# Nanobody mutations against a thioredoxin-like fold

A tyrosine sits on a helix of the target, a bacterial thioredoxin-like fold domain-containing protein, flanked by charged side chains and neighboring loops. The binder facing it is a nanobody.

Target sequence: MSHNDKRVHKVEVFSAGCKFCGNVEDEVKQIIGDNDILITYNLNDKSNAVEYYRTADKYGINSVPSVVVDGKLLSCCSSNGFSKDNLAAVLT

Starting nanobody: EVQLVESGGGLVQAGGSLRLSCVASGITIADDILAWYRQPPGNERDWVATIRGTYILYADSVKGRFTVSRDNAKNTLYLQMNSLEPEDTATYYCWDLNNDIWGQGTLVTVSS

The predicted pose of the binder on its target:
Amino acid sequence: MSHNDKRVHKVEVFSAGCKFCGNVEDEVKQIIGDNDILITYNLNDKSNAVEYYRTADKYGINSVPSVVVDGKLLSCCSSNGFSKDNLAAVLT
Amino acid sequence: EVQLVESGGGLVQAGGSLRLSCVASGITIADDILAWYRQPPGNERDWVATIRGTYILYADSVKGRFTVSRDNAKNTLYLQMNSLEPEDTATYYCWDLNNDIWGQGTLVTVSS
Repeated sequence: MSHNDKRVHKVEVFSAGCKFCGNVEDEVKQIIGDNDILITYNLNDKSNAVEYYRTADKYGINSVPSVVVDGKLLSCCSSNGFSKDNLAAVLT
Repeated sequence: EVQLVESGGGLVQAGGSLRLSCVASGITIADDILAWYRQPPGNERDWVATIRGTYILYADSVKGRFTVSRDNAKNTLYLQMNSLEPEDTATYYCWDLNNDIWGQGTLVTVSS
């Protein structure tokens, strides 16, 4: 076991199937560690949409793509849209 | 009998505003998840915004410029579009996710 299991983060990506949303998912995958938990919420998924919108509402998400780390909406996602630098900073 | 009908589209200059309406008939939309989509010429339909109760969610590309609202007494969904750009040119559709029903669309053309 290489090291530091307590650095496992839960990262949730909210998207709506828009062209930008796929790019953000890929950027998030490049930044998170191998043991981090990544969950993606496609708000256009009719089968799960009610649950996913409820979850987005609880986090105060008002636009997508948005990223939540360990239950906290990244500050970039409440104002100027996703920033991978902000995600990297939170993960350290 | 069940349908959604969009209106309010037209030709507008960049920087201008339009308000789109989506009137539902044959169903009551008050408790439904409702969305606006748009289809630019020659492109796929793209998501714009969704409303669920009082919760509203926007695509980043329209955030701050577009506002969704609903008037349950009139069974109508609205899209207020401000600071329009040529890239907003598209046919705009409303969608009721709960019933999986689309409107016929209303064309918005934004000229430079």

All structures and outcomes here come from a predictive model rather than measurement, and real binding may differ. Numbering runs sequentially along each chain, not by an antibody scheme. Each step mutates the parent, the best nanobody so far, and is compared with it.

## Step 1

What happens with leucine in place of Tyr55 in CDR2 and glycine in place of Asp100 in CDR3?

Result: Predicted binding is weaker, and the model finds no reliable pose. Tyr55 rests on target Ala56 and Asp57 and hydrogen-bonds to the target's Ile61 backbone, while Asp100 forms a salt bridge with target Lys46. Neither replacement side chain can make those polar bonds, so either could be responsible.

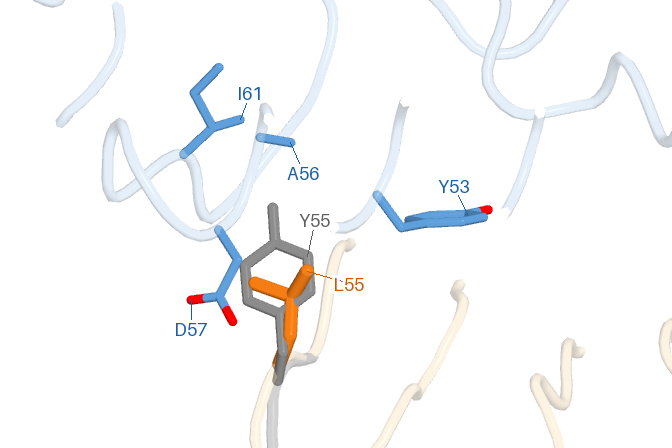
Leucine (orange) in place of Tyr55 (gray), overlaid on the parent's pose, with target Tyr53, Ala56, Asp57 and Ile61 (blue). The close-ups each come from a single predicted structure, whose polar contacts are dashed; the text counts only contacts that most of the models share.

## Step 2

How does the nanobody fare with tyrosine in place of Leu57 and tryptophan in place of Tyr58, both in CDR2?

Result: It comes out behind in the prediction, with its placement uncertain. Leu57 nestles among target Leu43, Tyr53 and Ile61 through Val64, and Tyr58 pairs backbone to backbone with target Asn62 and Val64. Larger rings may crowd this junction.

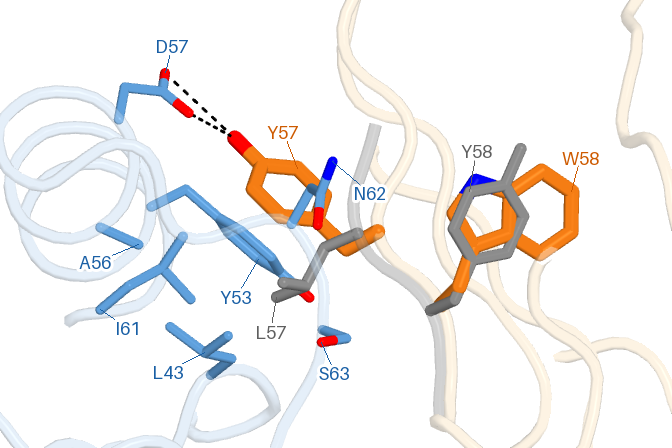
Tyrosine at 57 and tryptophan at 58, near target Leu43, Tyr53, Ile61 and Asn62.

## Step 3

What follows from serine in place of Thr50 and isoleucine in place of Tyr58, both in CDR2?

Result: Predicted binding is much stronger. Serine keeps threonine's hydrogen bond and packing with target Tyr53, and isoleucine preserves the backbone pairing. The nanobody's Trp95 and Leu97 also gain contact with target Asn44, perhaps because the surfaces settle closer. Both mutations enter the parent.

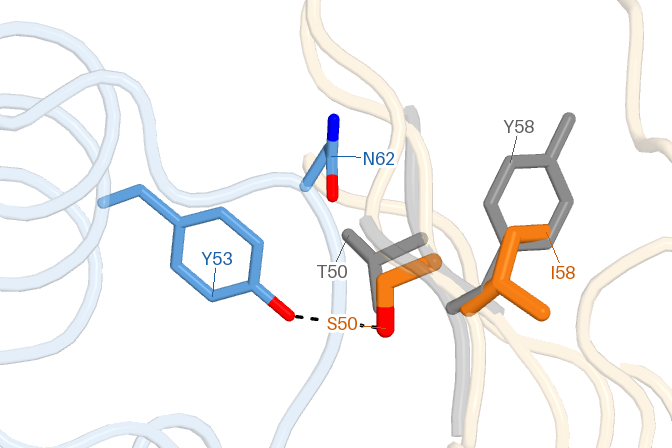
Serine at 50 and isoleucine at 58, with target Tyr53 and Asn62.

## Step 4

What does threonine in place of Ser50 do by itself?

Result: The reversion is disfavored by the calculation. The hydrogen bond to target Tyr53 survives, but the nanobody loses packing elsewhere: Ile33 on target Ala49, Arg52 on target Tyr53, and Trp95 on target Asn44. Threonine's extra methyl group may hold the surfaces apart. Serine stays, and evidently contributes to the previous gain.

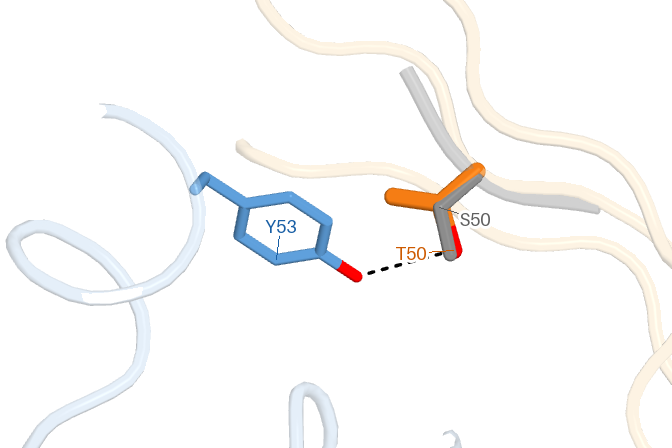
Threonine in place of Ser50, beside target Tyr53.

## Step 5

What is the effect of tyrosine in place of Leu57 with isoleucine in place of Asp100?

Result: The pair underperforms badly in silico and yields no dependable pose. A ring may not fit leucine's niche by target Ile61, and isoleucine cannot form the salt bridge with target Lys46. Their effects cannot be separated.

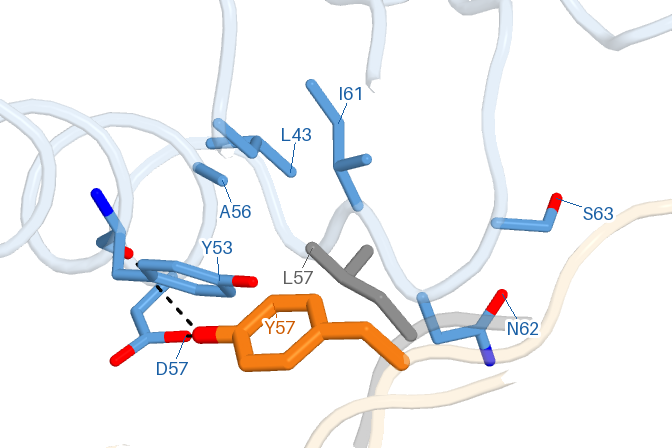
Tyrosine in place of Leu57, near target Leu43, Tyr53, Ile61 and Asn62.

## Step 6

How does glutamine in place of Leu97, in CDR3, compare?

Result: It is predicted to impair binding. Leucine lies against target Asn44, Lys46 and Ala49. Glutamine keeps only the Asn44 packing and hydrogen-bonds to the backbone of target Leu43 and Asp45, while the nanobody's Ile58 loses its bond to target Val64. The new bonds apparently do not repay these losses.

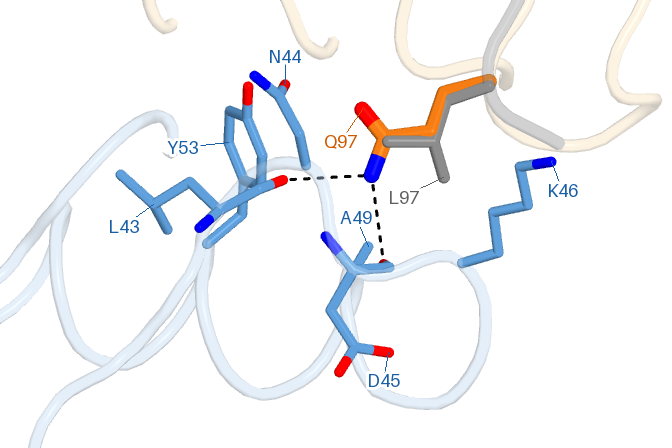
Glutamine in place of Leu97, with target Leu43 through Lys46 and Ala49.

## Step 7

What comes of asparagine in place of Leu57 and tyrosine in place of Ile58?

Result: This variant falls far behind in the prediction, with no trustworthy pose. The starting nanobody makes its backbone pairing with Tyr58, so suspicion falls more on asparagine, a polar group where leucine meets target Leu43, Tyr53 and Ile61.

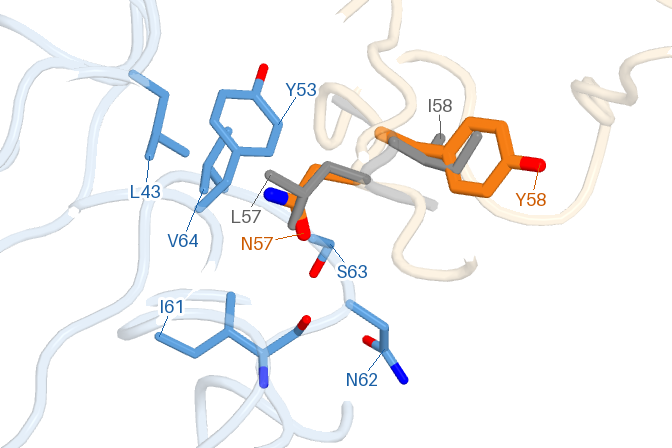
Asparagine at 57 and tyrosine at 58, overlaid on the parent's pose, with target Leu43, Tyr53 and Ile61 through Val64.

## Step 8

What happens with proline in place of Ile33, in CDR1?

Result: Predicted binding is far weaker, and the model cannot place the nanobody reliably. Isoleucine covers Ala49, Val50 and Tyr53 on the target's helix. Proline has less reach and constrains the backbone, which may distort the loop.

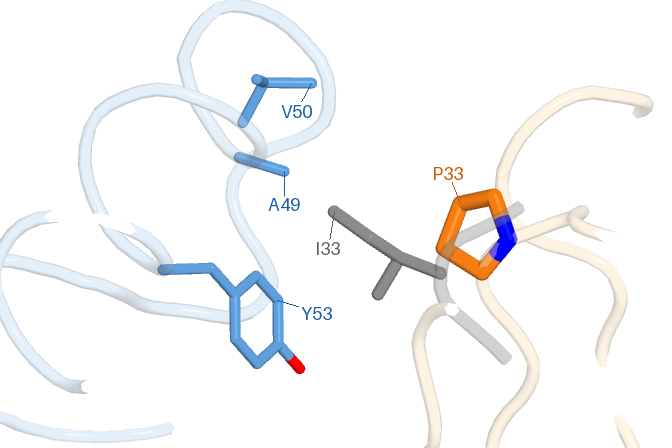
Proline in place of Ile33, facing target Ala49, Val50 and Tyr53.

## Step 9

How do isoleucine in place of Ser50 and phenylalanine in place of Ile58 fare?

Result: The calculation strongly disfavors them and settles on no clear pose. Isoleucine adds bulk and lacks the hydroxyl that bonds to target Tyr53. That seems the likelier cause, since phenylalanine resembles the original Tyr58, but neither mutation is isolated.

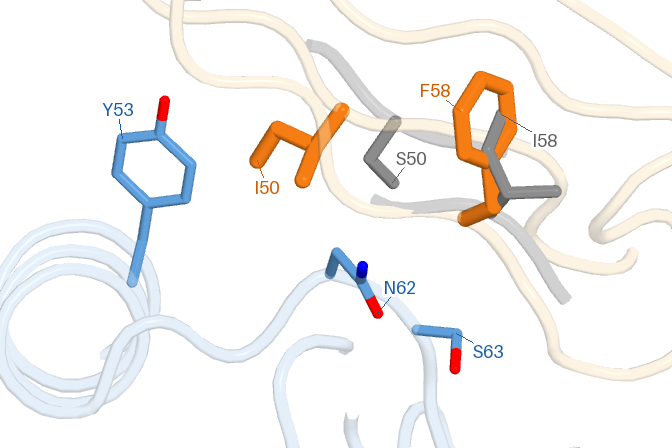
Isoleucine at 50 and phenylalanine at 58, with target Tyr53, Asn62 and Ser63.

## Step 10

What about threonine in place of Ile33 and lysine in place of Leu97?

Result: Together they are predicted to impair binding severely, leaving the pose unresolved. Both original side chains offer nonpolar surface around target Ala49. Threonine offers less, and lysine would bring positive charge near target Lys46. Either could matter.

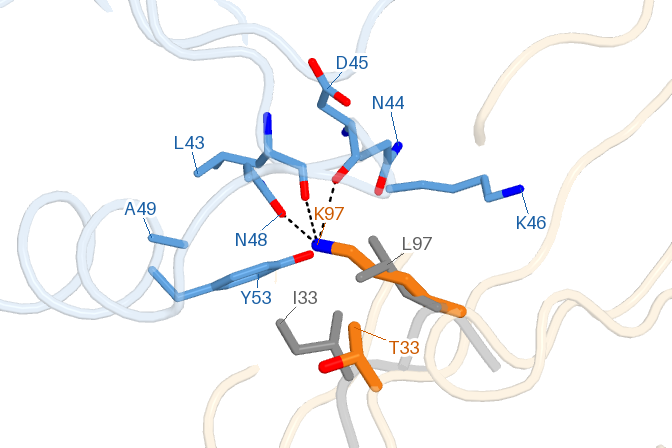
Threonine at 33 and lysine at 97, near target Asn44, Lys46, Ala49 and Tyr53.

## Step 11

What does valine in place of Ala35, in CDR1, do?

Result: Valine outperforms the parent in silico and is carried forward. Alanine has no consistent target contact, whereas valine just grazes target Tyr53. The nanobody's Leu57 loses contact with target Leu43. Valine may fill a small gap, though the contacts hardly explain the gain.

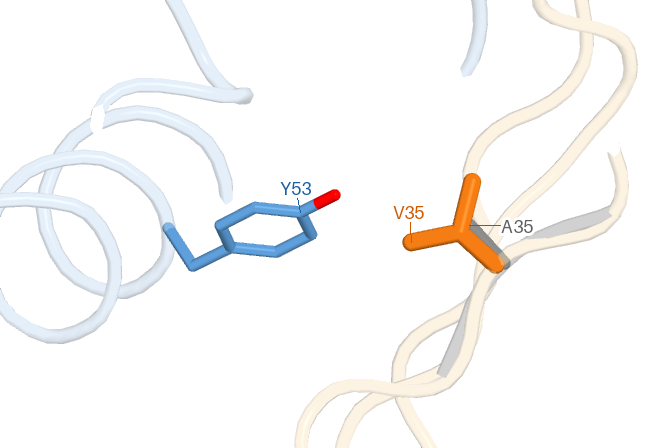
Valine in place of Ala35, near target Tyr53.

## Step 12

How does glycine in place of Ile58 compare?

Result: Predicted binding is essentially unchanged, and the parent keeps isoleucine. The bonds to target Asn62 and Val64 persist, suggesting that this position works mainly through its backbone. Nearby, the nanobody's Leu57 trades target Tyr53 for Leu43 and Val64, and its Tyr55 loses bonds to the backbone of target Ala56 and Asp57.

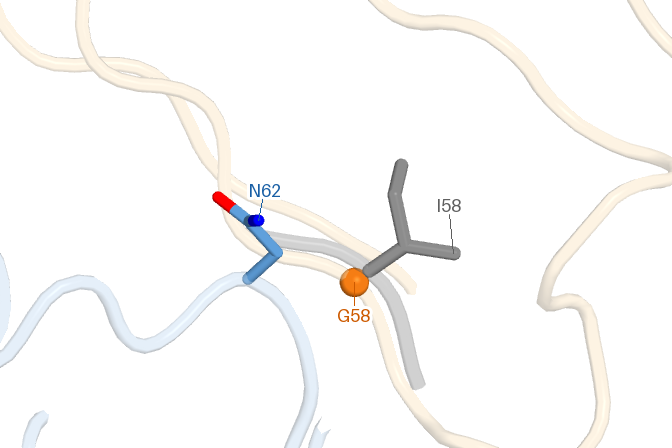
Glycine in place of Ile58, beside target Asn62.

## Step 13

What follows from glycine in place of Arg52 and glutamate in place of Tyr55, both in CDR2?

Result: The variant is heavily disfavored by the calculation. Glycine removes a positive charge near target Arg54 but gives up packing on target Tyr53. Glutamate loses tyrosine's backbone hydrogen bonds and most of its packing, and sits against the like-charged target Asp57. Lost surface and repulsion probably both contribute.

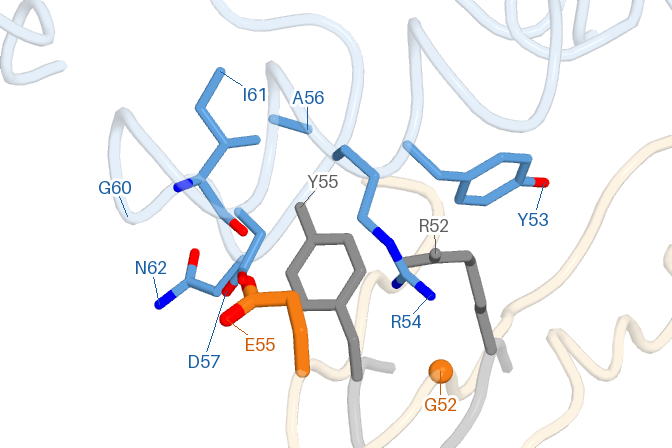
Glycine at 52 and glutamate at 55, with target Tyr53, Arg54, Asp57 and Ile61.

## Step 14

What is the effect of glycine in place of Leu97 and threonine in place of Asp100?

Result: The pair comes out behind in the prediction. Neither new residue holds a lasting target contact, so leucine's packing and the salt bridge to target Lys46 disappear. The hydrogen bond to target Tyr53 shifts from the nanobody's Ser50 to its Trp47, suggesting that the interface rearranges when CDR3 loosens.

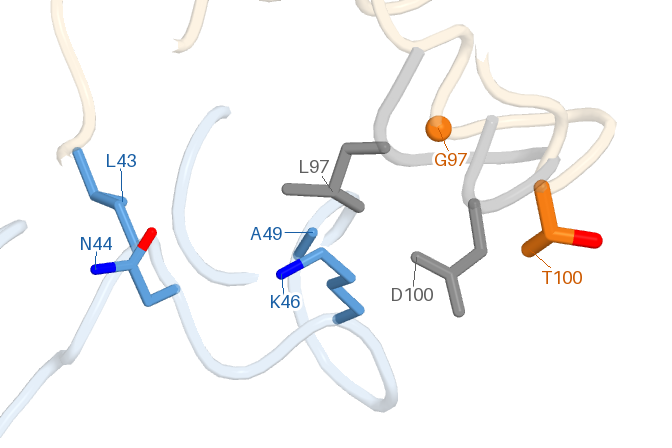
Glycine at 97 and threonine at 100, with target Leu43, Asn44, Lys46 and Ala49.

## Step 15

What happens with phenylalanine in place of Ser50 and glutamine in place of Trp95, in CDR3?

Result: Predicted binding drops sharply, and no convincing pose emerges. Phenylalanine probably crowds target Tyr53 and cannot keep serine's hydrogen bond. Glutamine also removes the broad ring lying on target Asn44 and Lys46, so the cause remains ambiguous.

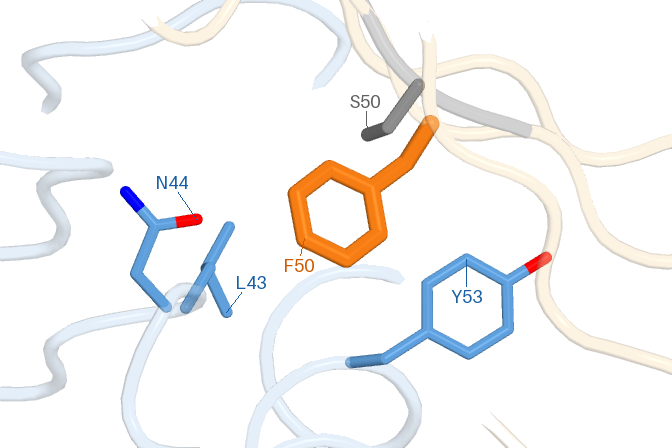
Phenylalanine in place of Ser50, near target Leu43, Asn44 and Tyr53.

## Step 16

What does asparagine in place of Leu57 do alone?

Result: It underperforms by a wide margin in silico, with no reliable placement. Leucine packs against target Tyr53, Ile61 and Asn62. Asparagine is similar in size, so its polarity is the likely problem. This mutation could account for step 7 by itself.

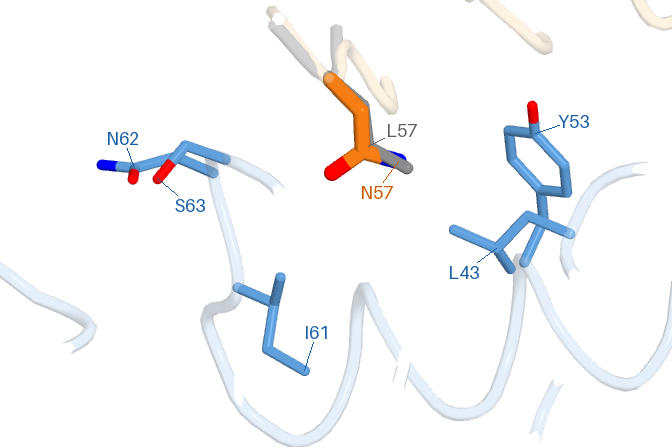
Asparagine in place of Leu57, overlaid on the parent's pose, with target Leu43, Tyr53 and Ile61 through Ser63.

## Step 17

How does tryptophan in place of Ile33 fare?

Result: Predicted binding is weaker. Tryptophan touches target Tyr53 but loses Ala49 and Val50. The hydrogen bond to target Asn44 from the nanobody's Tyr37 gives way to one involving Trp47. The large ring seems to shift the nanobody rather than cover more helix.

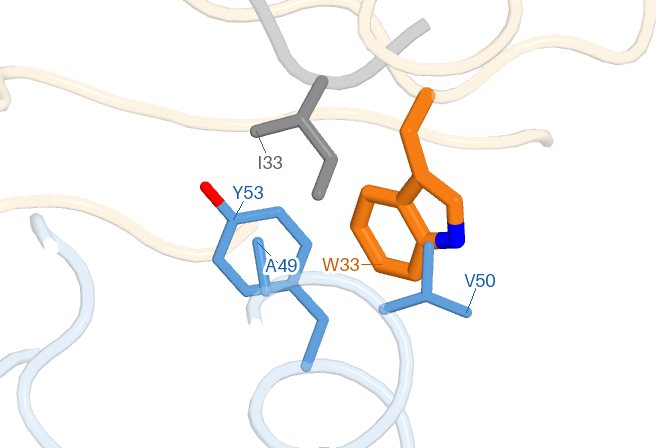
Tryptophan in place of Ile33, facing target Ala49, Val50 and Tyr53.

## Step 18

What comes of tyrosine in place of Arg52 and arginine in place of Ile56, both in CDR2?

Result: The pair is predicted to improve binding and joins the parent. Tyrosine removes the like-charge encounter with target Arg54, keeps the packing on target Tyr53 and adds target Val50. Position 56 only brushes target Asn62 before and after. Tyrosine is therefore the more plausible contributor, though it is not tested alone.

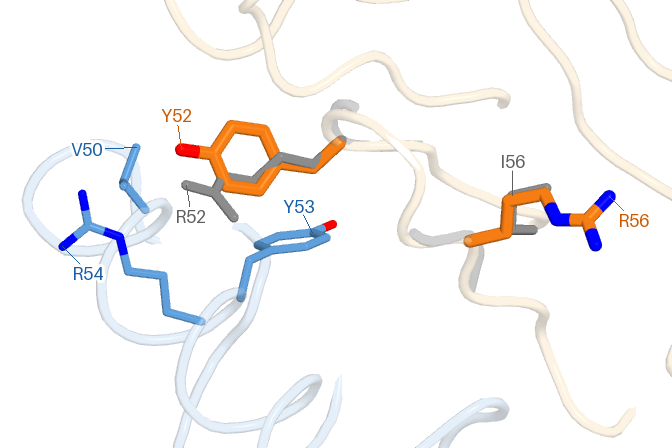
Tyrosine at 52 and arginine at 56, with target Val50, Tyr53 and Arg54.

## Step 19

How does glutamate in place of Asn98, in CDR3, compare?

Result: The two finish about level in the prediction, and asparagine stays. Each scarcely reaches target Val50, and the added charge finds no partner.

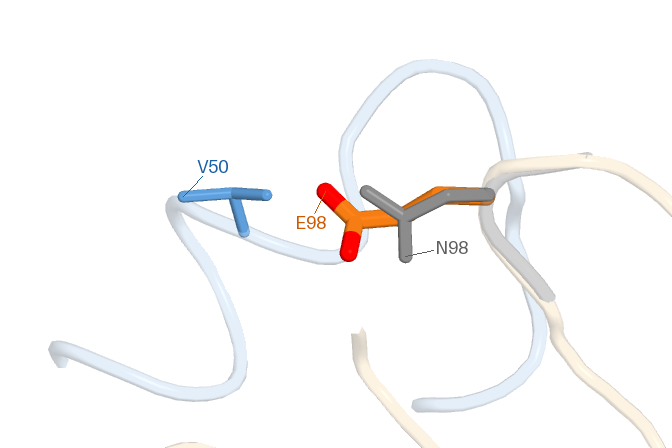
Glutamate in place of Asn98, near target Val50.

## What the target wants

The best design comes from step 18 and carries Val35, Ser50, Tyr52, Arg56 and Ile58. Its predicted binding is much stronger than the starting nanobody's, with moderate confidence in the modelled interface.

Final nanobody: EVQLVESGGGLVQAGGSLRLSCVASGITIADDILVWYRQPPGNERDWVASIYGTYRLIADSVKGRFTVSRDNAKNTLYLQMNSLEPEDTATYYCWDLNNDIWGQGTLVTVSS

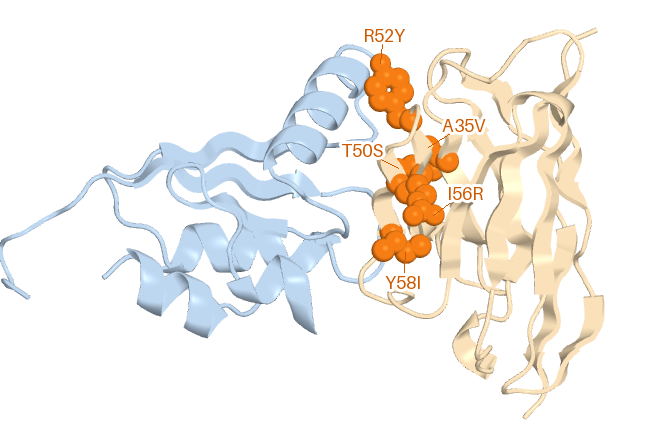
The final complex, with the target pale blue, the nanobody pale orange and side chains that differ from the start as orange spheres.

Around target Tyr53, the predictions favor a close fit: a small hydroxyl side chain at nanobody position 50, a medium aliphatic one at 33 and valine at 35. On evidence from paired mutations, they also favor tyrosines at 52 and 55 along the same helix.

At the target's Ile61 to Val64 loop, they favor leucine at nanobody position 57 and backbone pairing at 58, where the side chain appears to matter less. Near target Lys46, they favor keeping the nanobody's Leu97 and, less certainly, Trp95 and the Asp100 salt bridge. Framework residues Tyr37, Trp47, Asp60 and Lys63 also make contact but are untested.

The predictions argue against extra bulk at nanobody position 50, proline or tryptophan at 33, and polar replacements for Leu57 or Leu97. More tentatively, they disfavor a ring at 57 and like charges beside target Arg54, Asp57 or Lys46.